Target: enamine deaminase RidA from Burkholderiales.

Target sequence: MTSFRINPASLNGEPSAYSNGILVKSSEVTLYVSGQIGVDTKGICSTDFESQTRQAWRNIEAILSEAEMTLKDIVKTTIFLVNSTDYPSFAKVRTEVLKGHKPASTLVYVSALVKPEWKVEIDVIASR

Starting minibinder sequence: NREQEAILASLEAIAQKDEEEQERLIDELARRIAGSPRLVQAFIDVMPEFDHNEDVEQVGFRLADRVKEVQRELQQ

Folding the sequences together gives this model.
């Protein structure tokens, strides 16, 4: 599988943590990951936003691993945040976790997730 | 919005300084805005506008952390 980041010069700048588009050619495997929340293996959801976000990424990584994939195989993320005040923390953690990998991305604020204690949900499409 | 523009301009200026000056200026800015929910929200709302400038974005992350620390101090 070959993928290319698409960032037209006509758009203002290249994003630091995502790409405007990802073109995938000759994919053999595509994995659709159900939205992941910050609930750990014991069913515990931290009250701390950063802890929830890191746990959501760990859950994504675990699912990718079962398909013999890594975070570098992510081509698209869709991110749901409940509180706008959590945006800086989310963006910081995303930069750290993805380590320069820049998938296509959508981030929106929503009024609520399924449970009131959930502060973040991350939906992923991966391909290799 | 005038407050968002002022915060963005401050972050851009801070990003041009050396690390010692950045630390001092980030603390000063955090203390100025942390007690005002309106100014904190203006900072939050402007952060996505500099996702194309890594240096400014990193200053913004440091500011966000410092604001949280100052807010905790003010609650004591």
């Amino acid at each position: 599988m070959t993928s290319f980041r698409i960032n037209p010069a006509s758009l203002n700048g290249e994003p630091s943590a995502y790409s405007n588009g990802i073109l995938v050619k000759s994919s053999e495997v595509t994995l659709y990951v159900s939205g992941q929340i910050g609930v750990d293996t014991k069913g515990i959801c931290s009250t701390d936003f950063e802890s929830q976000t890191r746990q959501a990424w760990r859950n994504i990584e675990a699912i990718l691993s079962e398909a013999e994939m890594t975070l570098k195989d992510i081509v698209k993320t869709t991110i749901f945040l409940v509180n706008s005040t959590d945006y800086p923390s989310f963006a910081k953690v995303r930069t750290e976790v993805l380590k320069g990998h820049k998938p296509a991305s959508t981030l929106v604020y929503v009024s609520a997730l399924v449970k009131p204690e959930w502060k973040v949900e991350i939906d992923v499409i991966a391909s290799r | 919005n005038r407050e968002q523009e002022a915060i963005l301009a401050s972050l851009e200026a801070i990003a041009q300084k050396d690390e010692e000056e950045q630390e001092r200026l980030i603390d000063e800015l955090a203390r100025r805005i942390a007690g005002s929910p309106r100014l904190v929200q203006a900072f939050i709302d402007v952060m996505p506008e500099f996702d194309h400038n890594e240096d400014v974005e990193q200053v913004g992350f440091r500011l966000a952390d410092r604001v949280k620390e100052v807010q905790r101090e003010l609650q004591q």

All structures and binding outcomes here are computed predictions, not measurements.

## Variant 1: I44S

The model says I44S greatly weakens the interface with the target. On binder helix 3, I44 rests against target S84, T85 and P88. Serine offers much less nonpolar surface, which may be why the variant has no reliable bound structure. The starting design remains the running best.

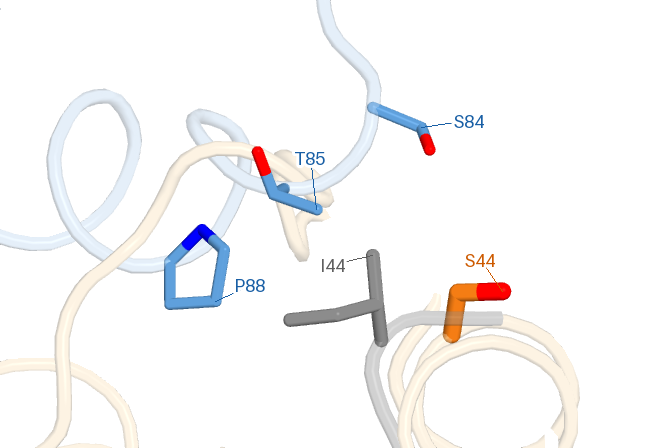
I44S overlaid on the earlier design's pose, with the old side chain gray, the new one orange, and target S84, T85 and P88 blue. Here and below, any dashes link polar atoms that lie close in one sampled model; the text counts only contacts that most of the models share.

## Variant 2: H52L

Status of H52L: predicted affinity sharply diminished versus the running best. Binder loop residue H52 lies along the target's N12–P15 loop and hydrogen-bonds to the backbone of N12 and G13. Leucine's side chain cannot make those bonds, a plausible reason the binder's placement becomes uncertain. H52 stays.

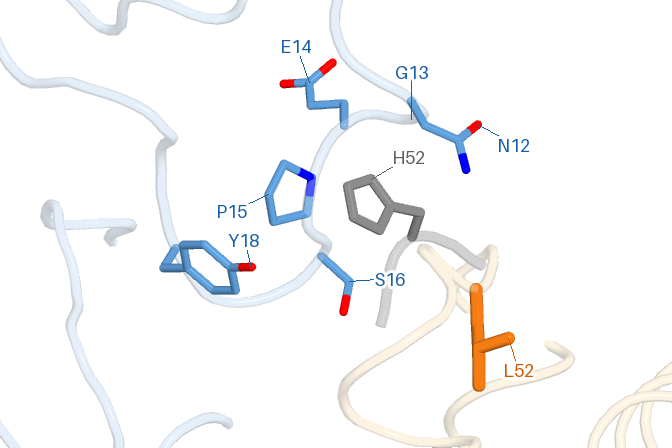
H52L with target N12 through S16 and Y18.

## Variant 3: D65T/K68R

Variant D65T/K68R, predicted outcome: binder likely far looser than the running best. On binder helix 4, D65 forms a salt bridge with target K92, while K68 only grazes target S89. Losing the bridge may be costly, but the changes come together and the new contacts are unresolved. Neither is kept.

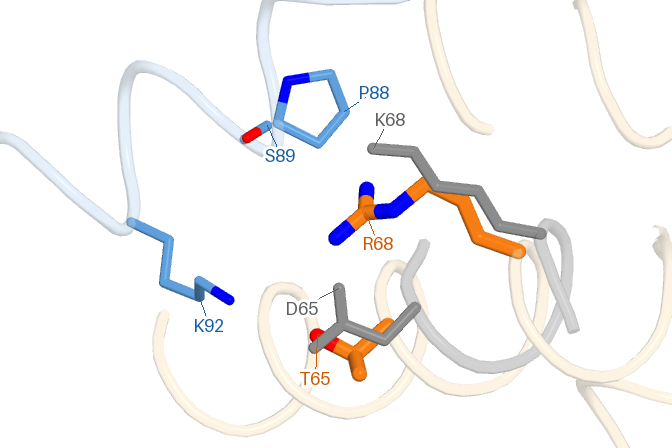
D65T/K68R with target P88, S89 and K92.

## Variant 4: E57L

The predicted affinity with E57L trails that of the running best by a wide margin. E57, on binder helix 4, hydrogen-bonds to target S16. Leucine would presumably leave that serine without its polar partner. No dependable complex emerges, and the change is dropped.

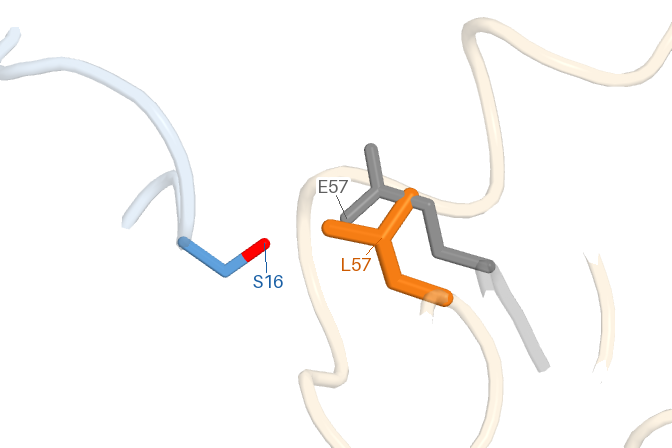
E57L with target S16.

## Variant 5: A64G

When A64G is applied, contact with the target is expected to weaken. The methyl group of A64, on binder helix 4, sits against target P88. Glycine removes it and also tends to destabilize helices. Either effect could matter, and the modelled complex is too uncertain to separate them. A64 stays.

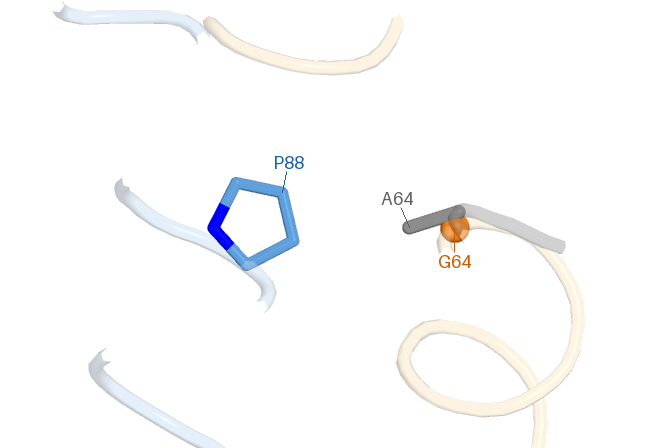
A64G with target P88.

## Variant 6: M47L/A64R

The model says M47L/A64R severely weakens the interface. M47, on binder helix 3, covers target Y87 and P88, and binder A64 meets the same proline. Branched leucine may fit poorly, or the much larger arginine may crowd the site. Without a trustworthy structure or separate tests, neither can be singled out. Both are discarded.

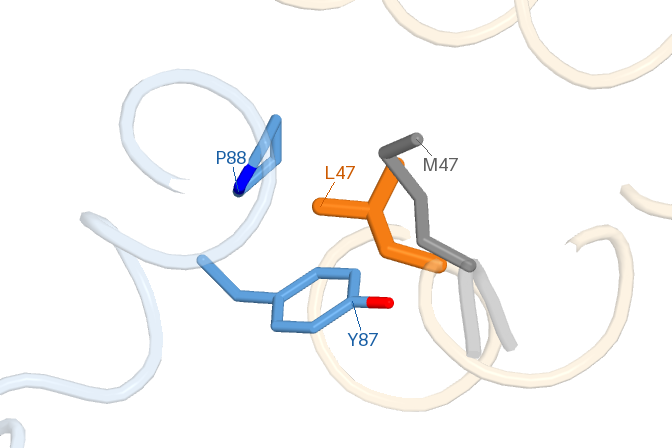
M47L overlaid on the earlier design's pose, with target Y87 and P88.

## Variant 7: E57Q

Status of E57Q: predicted affinity diminished versus the running best. Glutamine could in principle preserve the hydrogen bond from binder position 57 to target S16, although its contacts cannot be read reliably. The setback is smaller than with leucine, suggesting that polarity helps and a charged acceptor helps more. E57 is retained.

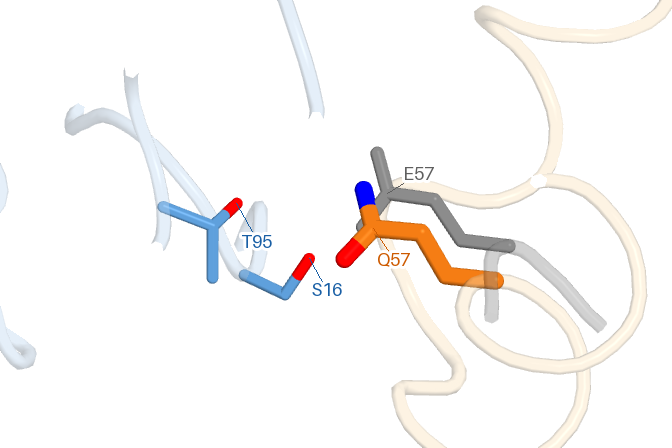
E57Q with target S16 and T95.

## Variant 8: Q58E/K68R

Variant Q58E/K68R, predicted outcome: binder likely much looser than the running best. Both positions are on binder helix 4, where Q58 brushes target T95 and K68 skims target S89. Such light contacts do not explain the size of the loss, and the variant has no clear docking arrangement. The starting design still leads.

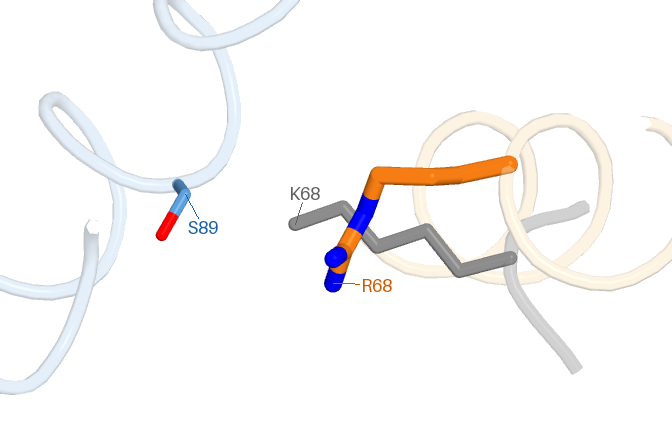
K68R with target S89.

## Variant 9: I44S/F61Y

The predicted affinity conferred by I44S/F61Y exceeds that of the running best. Binder S44 gives up isoleucine's contact with target S84, but still meets T85 and P88 and adds a hydrogen bond to the T85 backbone. On binder helix 4, Y61 keeps phenylalanine's packing against target A91 and K92, reaches T95, and hydrogen-bonds to both T95 and the A91 backbone.

Elsewhere, binder F43 settles against target P88 as binder A64 eases away. Binder D65 now presses against target K92, though it also nears the like-charged target E50. Since I44S alone fares poorly, F61Y is what rescues the serine-bearing design, perhaps through its added hydrogen bonds. Both changes enter the running best.

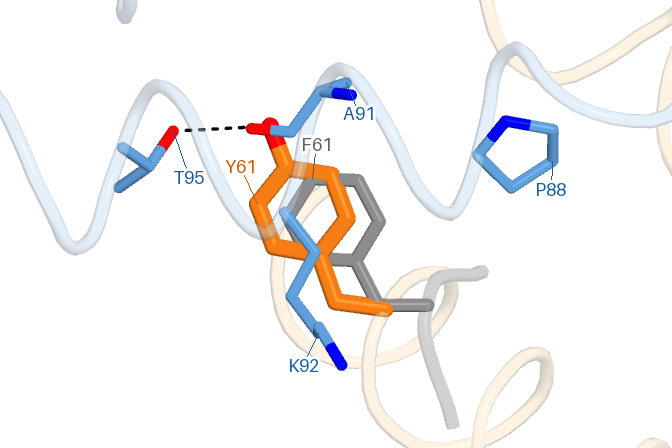
F61Y with target P88, A91, K92 and T95.

## Variant 10: F43M

When F43M is applied, modelled contact with the target weakens greatly. F43, on binder helix 3, supplies the recently gained packing against target P88. Aromatic rings pair well with proline, and flexible methionine may be a poor substitute for that flat face. The binder can no longer be placed with confidence, and F43 stays.

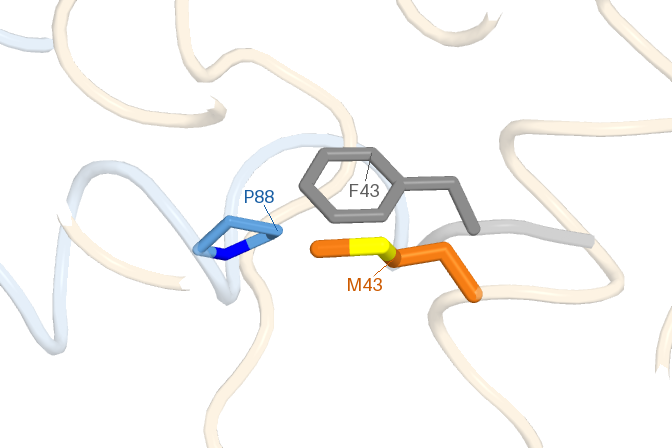
F43M overlaid on the earlier design's pose, with target P88.

## Variant 11: E57L/D65Y

The model says E57L/D65Y markedly weakens the interface, leaving the bound geometry in doubt. The binder loses the carboxylates that hydrogen-bond to target S16 and pair with target K92. Tyrosine would remove the repulsion near target E50, but its own effect is unknown, since E57L alone is already very damaging in the starting design. Neither change carries forward.

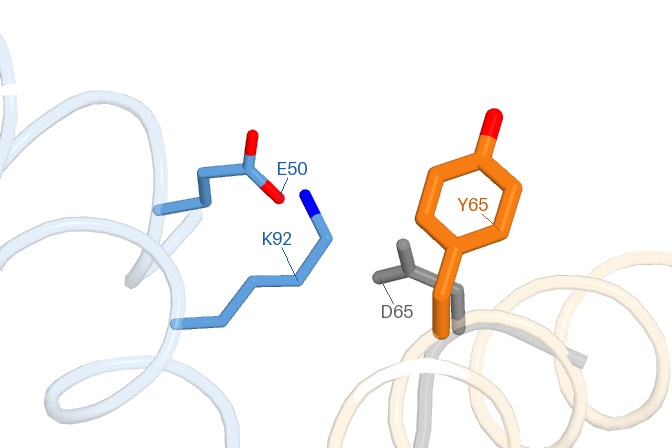
D65Y with target E50 and K92.

## Variant 12: Q41E/A64R

Status of Q41E/A64R: predicted affinity greatly diminished versus the running best. Q41, on binder helix 3, hydrogen-bonds to target S84, while binder A64 now hardly reaches target P88. Glutamate lacks glutamine's donor group, and arginine may be too bulky, which would also fit variant 6. No reliable structure distinguishes these explanations. Both changes are dropped.

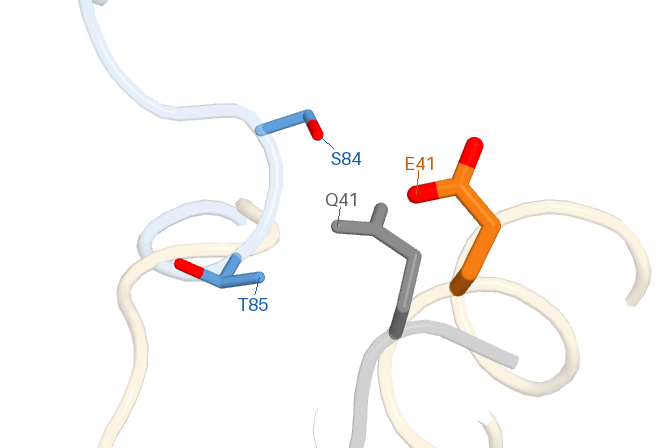
Q41E overlaid on the earlier design's pose, with target S84 and T85.

## Variant 13: D51G

Variant D51G, predicted outcome: binder likely far looser than the running best. Binder loop residue D51 hydrogen-bonds through its backbone to target S16, and both leans on and hydrogen-bonds to target Y18. Glycine removes the side chain and may leave the loop too mobile to hold its backbone bonds. The complex is poorly defined, and D51 stays.

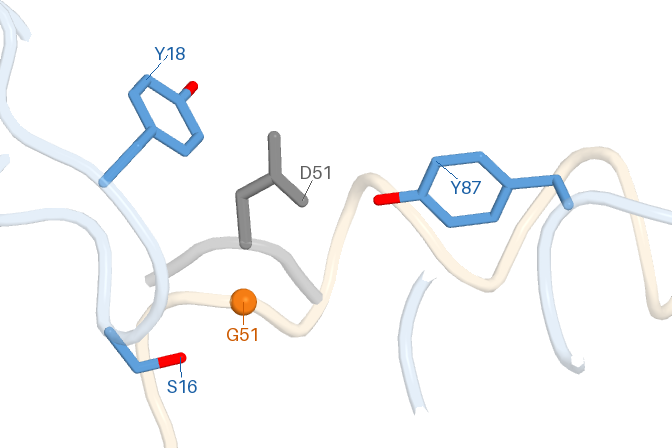
D51G with target S16, Y18 and Y87.

## Variant 14: S44V

The computed affinity with S44V falls far short of the running best. Binder S44 fits against target T85 and P88 and hydrogen-bonds to the T85 backbone. Valine has no hydroxyl for that bond and may also be too short to reproduce the original isoleucine's packing, though its contacts are uncertain. S44 is kept.

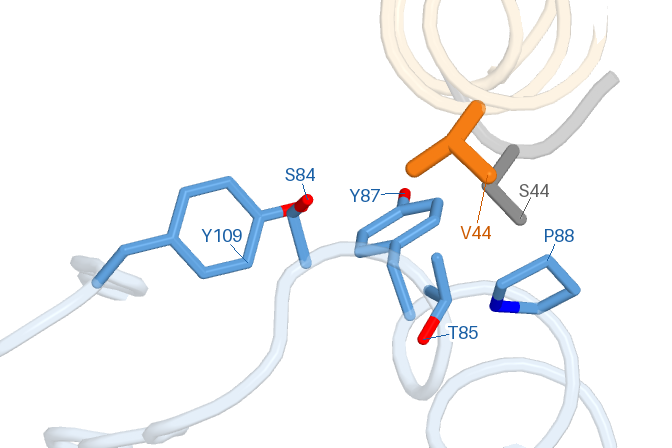
S44V with target S84, T85, Y87, P88 and Y109.

## Variant 15: H52R

When H52R is applied, contact with the target is predicted to strengthen. In the running best, binder H52 lies along target N12–P15 and hydrogen-bonds to the N12 backbone. R52 bonds to the target's G13 backbone instead and rests on E14 and P15.

The packing is narrower, so the contacts alone do not explain the gain. Arginine's long reach and strong donor groups may suit the loop's backbone carbonyls, consistent with the poor result for leucine. H52R joins I44S/F61Y in the running best.

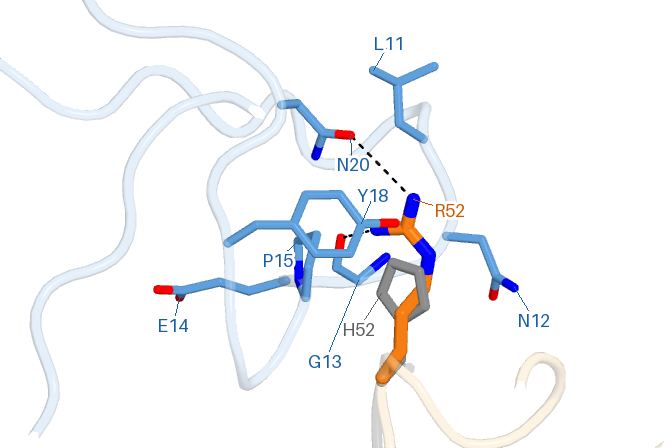
H52R with target L11 through P15, Y18 and N20.

## Variant 16: Y61F

The model says Y61F strengthens the interface with the target. Restoring the binder's original phenylalanine removes the hydrogen bonds to target T95 and the A91 backbone, while the ring stays against A91 and K92. These local contacts do not account for the improvement.

Tyrosine helps the S44 binder when it carries H52, yet phenylalanine does better once R52 is present. Possibly arginine shifts the fit so that the hydroxyl no longer repays the cost of shedding water. The reversion is kept.

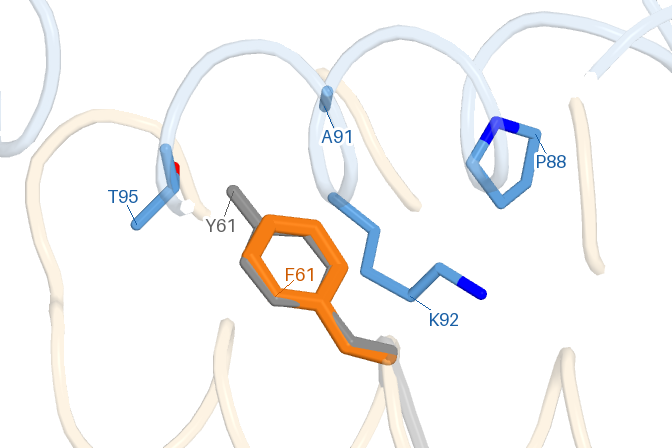
Y61F with target P88, A91, K92 and T95.

## Final design

The overall best is variant 16, which differs from the start only by I44S/H52R. It is predicted to bind far better than the start, with a confidently modelled interface.

Final sequence: NREQEAILASLEAIAQKDEEEQERLIDELARRIAGSPRLVQAFSDVMPEFDRNEDVEQVGFRLADRVKEVQRELQQ

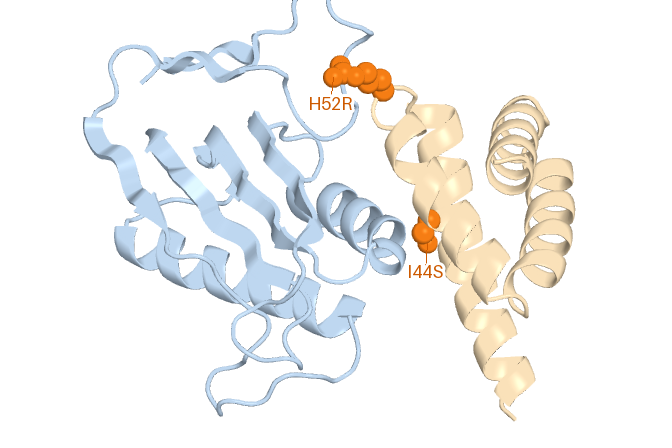
The whole final complex, with the target pale blue, the binder pale orange, and the side chains that differ from the start as orange spheres.

## What this target wants

Along the target's N12–N20 loop, the predictions favor polar partners. Binder R52 hydrogen-bonds to target N20 and the N12 and G13 backbone in the final complex. Binder D51 holds target S16 and Y18, while binder E57 hydrogen-bonds to that serine and binder E54 rests against it.

On the target's S84–T95 helix, they favor nonpolar packing edged by hydrogen bonds. Binder F43, M47 and P48 cover the patch formed by target Y87 and P88, and an aromatic ring at binder position 61 meets target A91 and K92. Binder Q41 and S44 bond to target S84 and T85, respectively. Salt bridges complete the site, joining binder D65 to target K92 and binder K68 to target E50, despite like charges nearby.

In the binder, the predictions disfavor leucine at 52 or 57, glutamine at 57, glycine at 51 or 64, methionine at 43 and valine at 44. Arginine at 64 or 68 and replacements for D65 are suspect, but appear only in paired changes. Context also matters: S44 fares well only alongside Y61 or R52, and the preferred ring at 61 switches with the residue at 52, so an earlier choice is worth retesting after another part of the interface changes.